The starting design is a 120-residue nanobody that sits against the strands and neighbouring loops of its target, a cold-shock protein from Rhodococcus (the sequence may represent a single domain). Nothing here has been tested at the bench: the structures and all effects on binding are a model's predictions.

Target: MRIADRRNFLHHREMTSRGVVRFWKREDGWGAIDCVQTPGGCWVHFSEVEIDGFRALDPGQEVDFEWQKPTGAVEGFAFVATQVRPVQAD

Starting nanobody: QVQLQESGGGLVQPGGSLRLSCAASGSISRISHTGWYRQDPGKGRELVALIFRRGHTGYAGSVKGRFTISRDNAKNTVYLEMSSLKPEDTAVYYCNANVVRDSSSAEQFWGQGTQVTVSS

Predicted starting complex, target first:
């Protein structure tokens, strides 16, 4: 039965997506990411931003992130980001 | 204040090609990324391709390998080159630009759309 789950590392399957921050509400601590894998946008809370110090993003910032599609929308977004990491400049 | 104008849509046979253009004017230096979306009647807009300010690109799985997004900074124009077109690609295609206002805000601008019809 676990054979039918060769990709079933639900616990460990990581699909890192590359996105760009659409906006960030500094006072509220959340924003949205635009990414082709999360059409309509992906909601991100500051608690998922992996930065030392104050956890915030800026509009236009590129990020690597994972995401989930919860049953209900969050602030009108169908996708929710996890493990959001700023991308180093080339 | 950004204005976007799409062009290049039309009727094409399956397997054909089209190039869509999105010309931007106004405060275009603050555009963080530009995308192409498409929409069937009565449905939401589907993101098809993105191009980031730094030149990275992303594609929806349904068009990857067939569509190419690119930018000509001298003409302030973003292109969507579509090849191997299928009837499923029939839609109104919209250009979208995300414009940074300040450290906390951005505004999205949309073009008027251009129809692409793939039919034999």
């Amino acid at each position: 039965m676990r054979i039918a789950d060769r990709r079933n590392f639900l616990h460990h399957r990581e699909m890192t997506s590359r996105g760009v921050v659409r906006f960030w509400k500094r006072e509220d601590g959340w924003g949205a990411i635009d990414c082709v894998q999360t059409p309509g946008g992906c909601w991100v809370h500051f608690s998922e931003v992996e930065i030392d110090g104050f956890r915030a993003l800026d509009p236009g910032q590129e990020v690597d992130f994972e995401w989930q599609k919860p049953t209900g929308a969050v602030e009108g977004f169908a996708f929710v980001a996890t493990q959001v990491r700023p991308v180093q400049a080339d | 204040q950004v204005q976007l104008q799409e062009s290049g849509g039309g009727l094409v046979q399956p397997g054909g090609s089209l190039r869509l253009s999105c010309a931007a004017s106004g405060s275009i230096s603050r555009i963080s990324h530009t995308g192409w979306y498409r929409q069937d009647p009565g449905k939401g807009r589907e993101l098809v391709a993105l191009i980031f300010r730094r030149g990275h690109t992303g594609y929806a799985g349904s068009v990857k390998g067939r569509f190419t997004i690119s930018r000509d900074n001298a003409k302030n124009t973003v292109y969507l080159e579509m090849s191997s077109l299928k009837p499923e690609d029939t839609a109104v295609y919209y250009c979208n630009a995300n414009v940074v206002r300040d450290s906390s805000s951005a505004e999205q601008f949309w073009g008027q759309g251009t129809q692409v019809t793939v039919s034999s």

Numbering is sequential along each chain, not by an antibody scheme. In CDR1, H33 lies against target V20 and hydrogen-bonds to target D34. Framework L47 meets target V36, and L50 of CDR2 covers target D34, C35 and V36. Also in CDR2, F52 rests on target R18, G19, V20 and E62, while H56 hydrogen-bonds to R18 and E62. From CDR3, N98 hydrogen-bonds to the backbone of target R22, Q108 leans on the same arginine, and V100 touches target P59.

Each step makes substitutions in the nanobody and is compared with the reference, the best design up to that point.

Step 1 combines F52S and N98R, and the pair is expected to help. The serine gives up the ring's broad contact with the target strands but hydrogen-bonds to target E62. R98 loses the backbone hydrogen bond and forms a salt bridge with target D34, which may offset its closeness to the like-charged R22. Elsewhere, binder S104 gains a backbone hydrogen bond with target W24, while L50 loses target C35 and V36 and H56 loses its bond to R18. This step cannot apportion the gain, and both substitutions enter the reference.

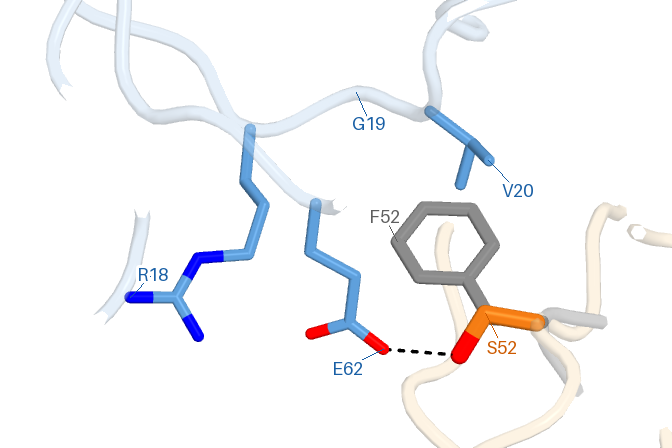
F52S beside target R18, G19, V20 and E62, with the old side chain in gray, the new one in orange and target residues in blue. These views use one predicted model apiece and draw its polar contacts as dashes; the description keeps to bonds found in a majority of the models.

Step 2 makes R98N and S104Y in CDR3, with a negative predicted effect. The shorter, neutral asparagine loses the salt bridge and only grazes target R22 and D34. Y104 meets target R26, replacing the serine's backbone bond with W24 and its contact with K25. Either loss could be responsible, and neither substitution is kept.

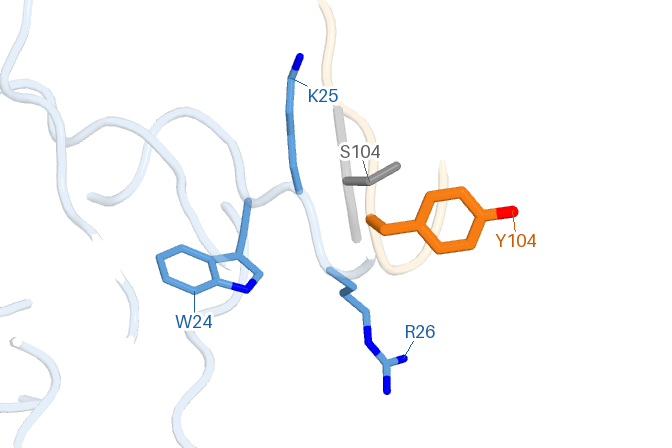
S104Y with target W24, K25 and R26.

In step 3, H56F is expected to help greatly. Both rings lie against target R18 and E62, so the contacts at this position do little to explain the gain. A larger, nonpolar ring may better cover the aliphatic stems of these charged residues. Binder S103 also gains a hydrogen bond to the backbone of target W24. F56 joins the reference.

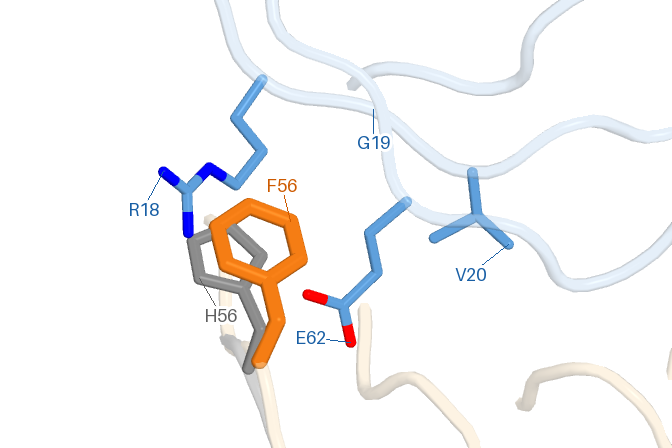
H56F with target R18, G19, V20 and E62.

Step 4 pairs S32I in CDR1 with L50F in CDR2, and the predicted effect is strongly negative. In the reference, S32 only brushes target G60, and L50 lightly touches target V20, D34 and V36. With both enlarged, the nanobody can no longer be placed reliably on the target. Crowding is possible but cannot be traced to either site, and the pair is dropped.

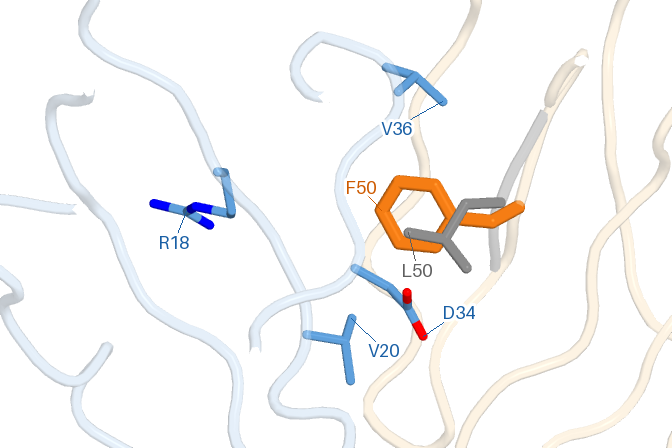
L50F, overlaid on the earlier design's pose, with target R18, V20, D34 and V36.

For A106D in CDR3, step 5, the predicted effect is positive. The alanine rests against target R22 and F23, and the aspartate keeps the F23 contact while forming a salt bridge with R22. A negative charge plausibly suits this spot all the more because binder R98 also lies near that arginine. D106 is carried forward.

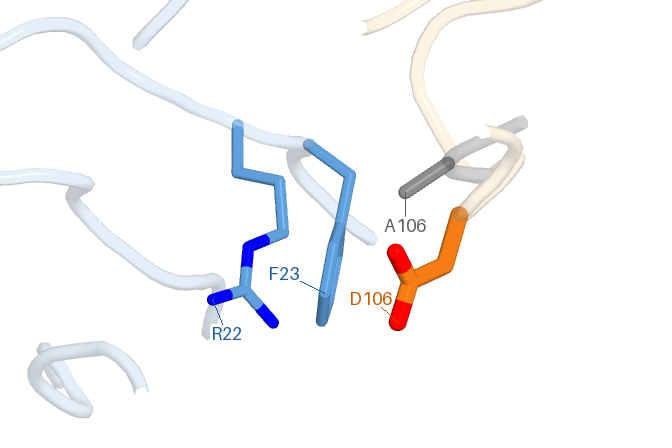
A106D with target R22 and F23.

Step 6, D106Y, is expected to hurt severely. It replaces the carboxylate that pairs with target R22 with a bulky neutral ring, and no dependable binding mode emerges. Since the small, neutral alanine allowed a defined complex, bulk probably matters as well as charge. The reference keeps D106.

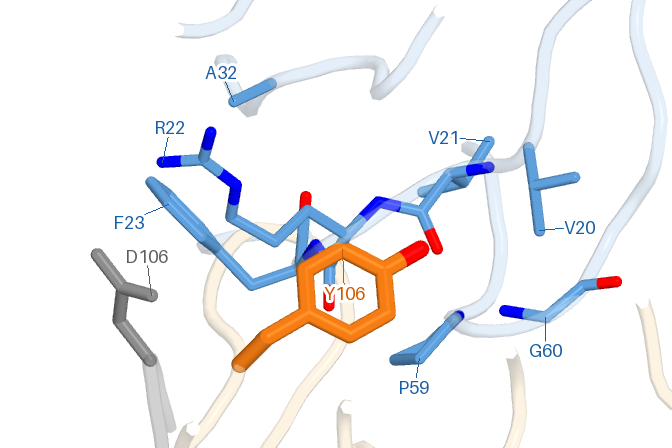
D106Y, overlaid on the earlier design's pose, with target V20, V21, R22, F23, A32, P59 and G60.

R98S, in step 7, has a large negative predicted effect. The serine scarcely reaches target R22 or D34, and the salt bridge disappears. Binder Q108 comes to rest on R22, while S103 loses a hydrogen bond to the W24 backbone. As a lone substitution, it shows that the arginine is valuable despite the like charge nearby, and R98 stays.

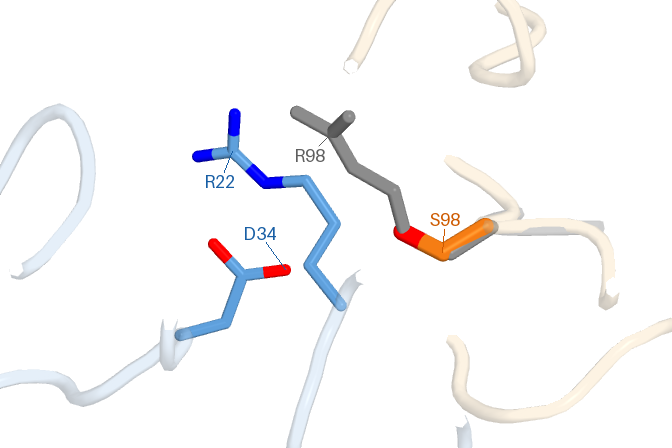
R98S with target R22 and D34.

Step 8 introduces L50R and S103N, which together are expected to hurt badly. In the reference, L50 touches target C35, and S103 hydrogen-bonds to the backbone of target W24 and lies against P59. The variant's placement is uncertain, so its contacts cannot be read. A charge in a largely nonpolar spot or a larger residue beside the target backbone could each be disruptive, and both are discarded.

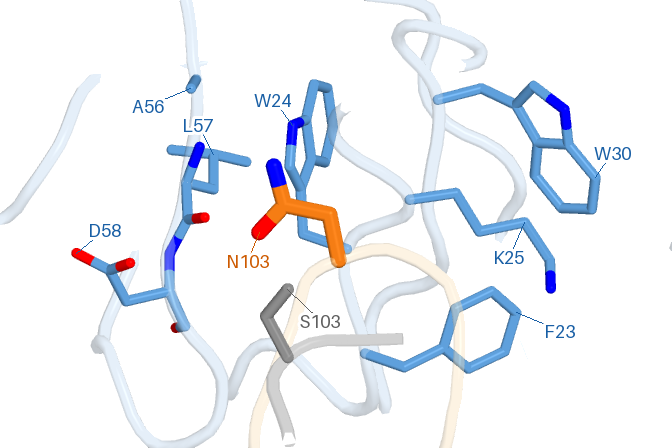
S103N, overlaid on the earlier design's pose, with target F23, W24, K25, W30, A56, L57 and D58.

In step 9, R54F and F56H in CDR2 give a strongly negative predicted effect. F54 loses the arginine's contact with target A89 and only skims G60 and E62. H56 hydrogen-bonds to target E62 but does not cover R18. Reversing step 3 could account for much of the loss, so the cost of R54F is unclear. The reference is unchanged.

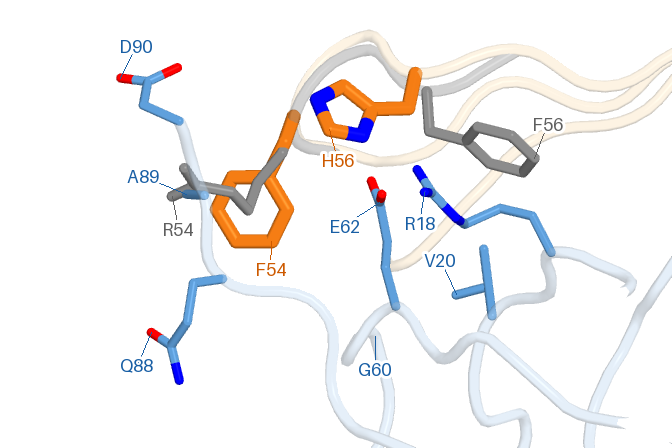
F56H and R54F with target R18, V20, G60, E62, Q88, A89 and D90.

Step 10, S105A in CDR3, is expected to make little difference. Serine and alanine alike have only glancing contact with target R22 and F23, suggesting that the hydroxyl contributes little. The reference retains S105.

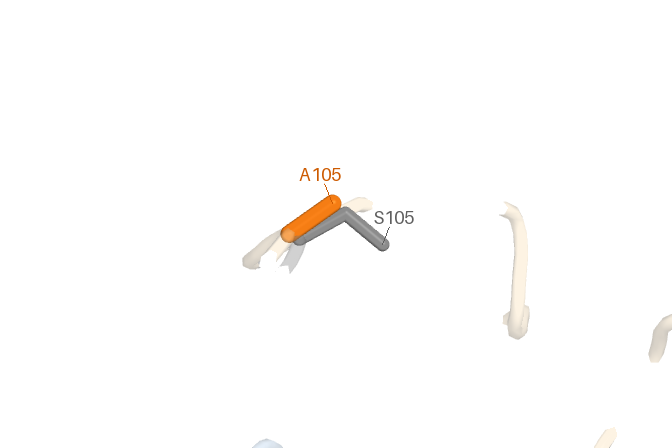
S105A, with no target residue close enough to be drawn.

Step 11 changes CDR1 with S32K and H33Y, and the predicted effect is sharply negative. S32 is at the fringe of the site by target G60, whereas H33 touches V20 and hydrogen-bonds to D34. The model finds no convincing arrangement for the variant. Tyrosine may be too long to reproduce the histidine's bond, but the lysine could also be at fault. Neither is adopted.

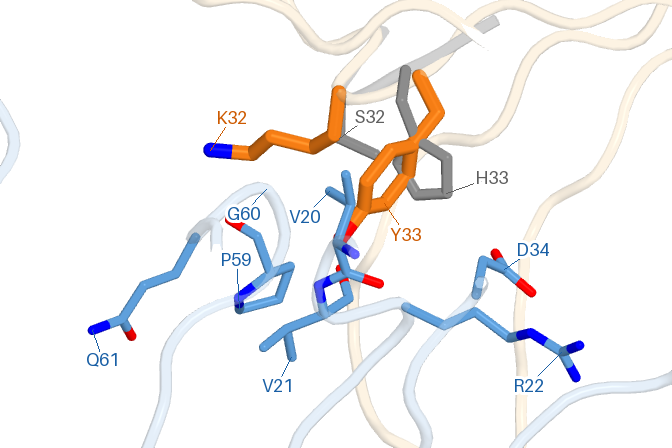
H33Y and S32K, overlaid on the earlier design's pose, with target V20, V21, R22, D34, P59, G60 and Q61.

L50V with F56T, step 12, is expected to hurt considerably. Both substitutions shrink CDR2 side chains, one touching target C35 and the other covering R18 and E62. The complex becomes poorly defined, perhaps because too much contact surface is removed at once. The pair is set aside.

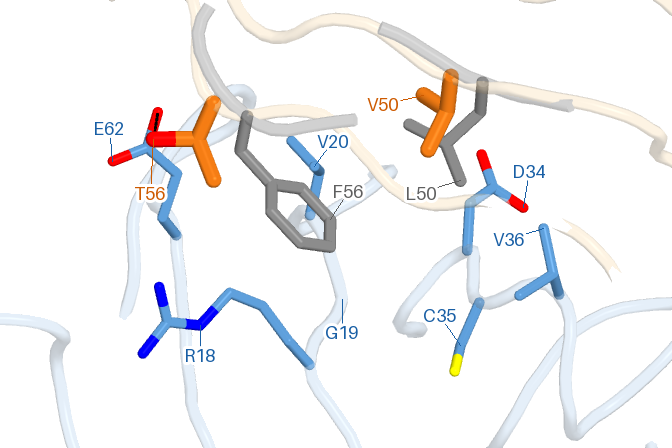
F56T and L50V with target R18, G19, V20, D34, C35, V36 and E62.

Step 13 combines F56L with D102A in CDR3, for a negative predicted effect. Leucine still reaches target R18 and E62, and binder R54 gains contact with E62. A102 loses the aspartate's faint contact with target P59, and neighbouring S103 loses both P59 and its hydrogen bonds to W24. The cost may come from a loosened CDR3, the missing ring or both, and the reference stands.

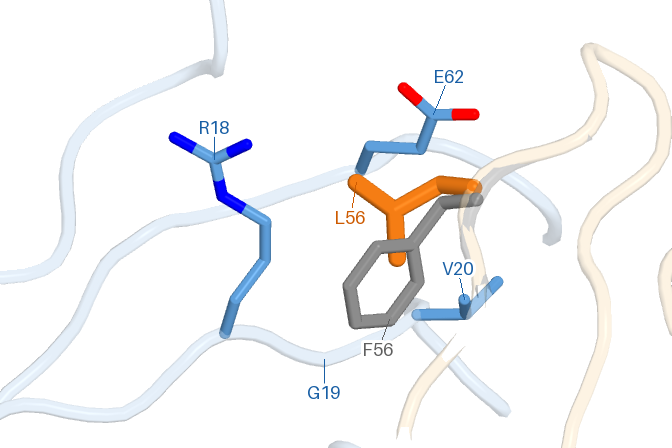
F56L with target R18, G19, V20 and E62.

Step 14 makes L50F alone, which is expected to hurt greatly. The ring trades the leucine's contact with target C35 for V20 and V36. These look like suitable nonpolar partners, so the contacts do not explain the loss, although a poor steric fit is possible. This substitution may have been enough to cause the result in step 4, and L50 is retained.

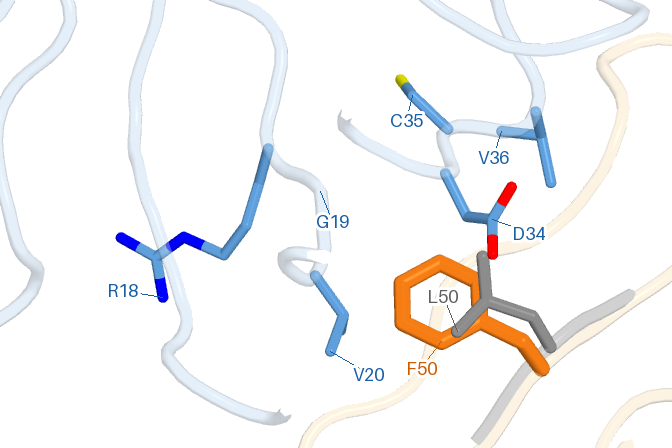
L50F with target R18, G19, V20, D34, C35 and V36.

In step 15, F56T on its own has a negative predicted effect. Threonine hydrogen-bonds to target E62 but no longer covers R18, and the polar bond apparently does not make up for the ring. The penalty is smaller than in step 12, which suggests that L50V added to the loss there. F56 stays.

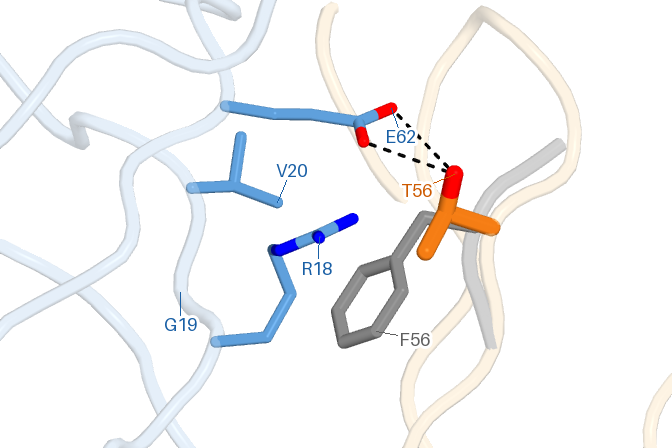
F56T with target R18, G19, V20 and E62.

R54G and V100T, made together in step 16, are expected to hurt. Glycine gives up the contact with target A89 and barely reaches E62. Threonine, similar to valine in shape but more polar, keeps only a weak touch on target P59. Their contributions cannot be separated, and neither is kept.

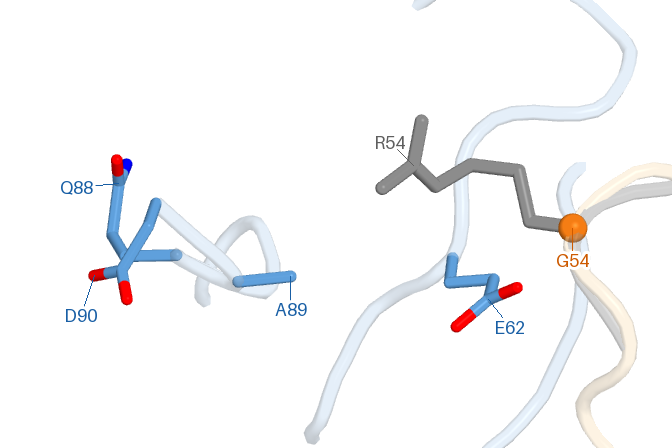
R54G with target E62, Q88, A89 and D90.

For step 17, R98Q, the predicted effect is strongly negative. Glutamine still lies against target R22, and binder D106 adds contact there, but the salt bridge to D34 is gone. Binder S103 and S104 also lose hydrogen bonds to target W24, and S103 leaves P59. As with serine, removing the charge appears to unsettle more of CDR3 than this one position. The reference keeps R98.

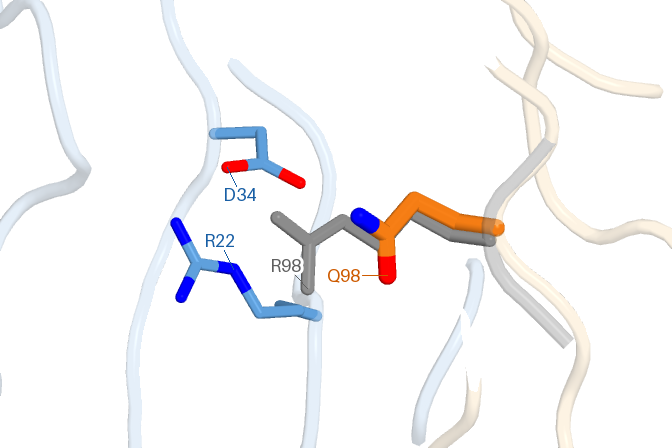
R98Q with target R22 and D34.

The best design overall is the reference from step 5, carrying F52S, H56F, N98R and A106D. It is predicted to bind much better than the start, and its interface is modelled with confidence.

Final nanobody: QVQLQESGGGLVQPGGSLRLSCAASGSISRISHTGWYRQDPGKGRELVALISRRGFTGYAGSVKGRFTISRDNAKNTVYLEMSSLKPEDTAVYYCNARVVRDSSSDEQFWGQGTQVTVSS

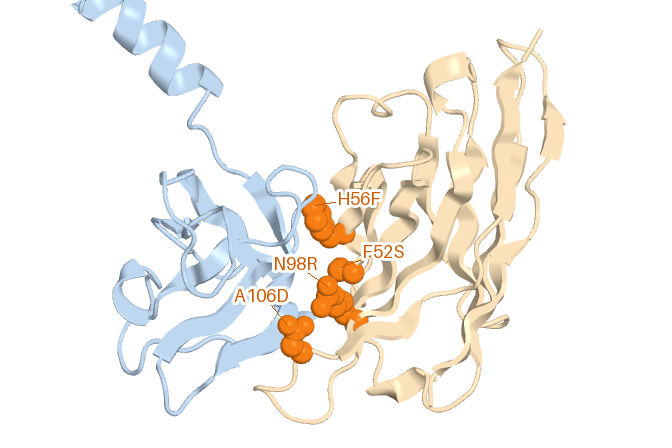
The whole final complex, with the target in pale blue, the nanobody in pale orange and side chains that differ from the start as orange spheres.

On this target, the predictions favor complementary charges at binder positions 98 and 106: an arginine that reaches target D34 and an aspartate that pairs with target R22. At position 56 they favor a large nonpolar ring over target R18 and E62, ahead of histidine or threonine, even though those can hydrogen-bond to E62. At position 50, near target C35, leucine fares best among the residues tried.

The favored design also keeps H33 bonded to target D34, S52 to E62, and S103 and S104 to the backbone of W24, with V100 on P59 and R54 on A89. These positions were changed only in combination, so their individual importance is less certain. Position 105 tolerates alanine. The predictions argue against neutral residues at 98, bulky rings at 50 or 106, and changes that pull CDR3 away from target W24.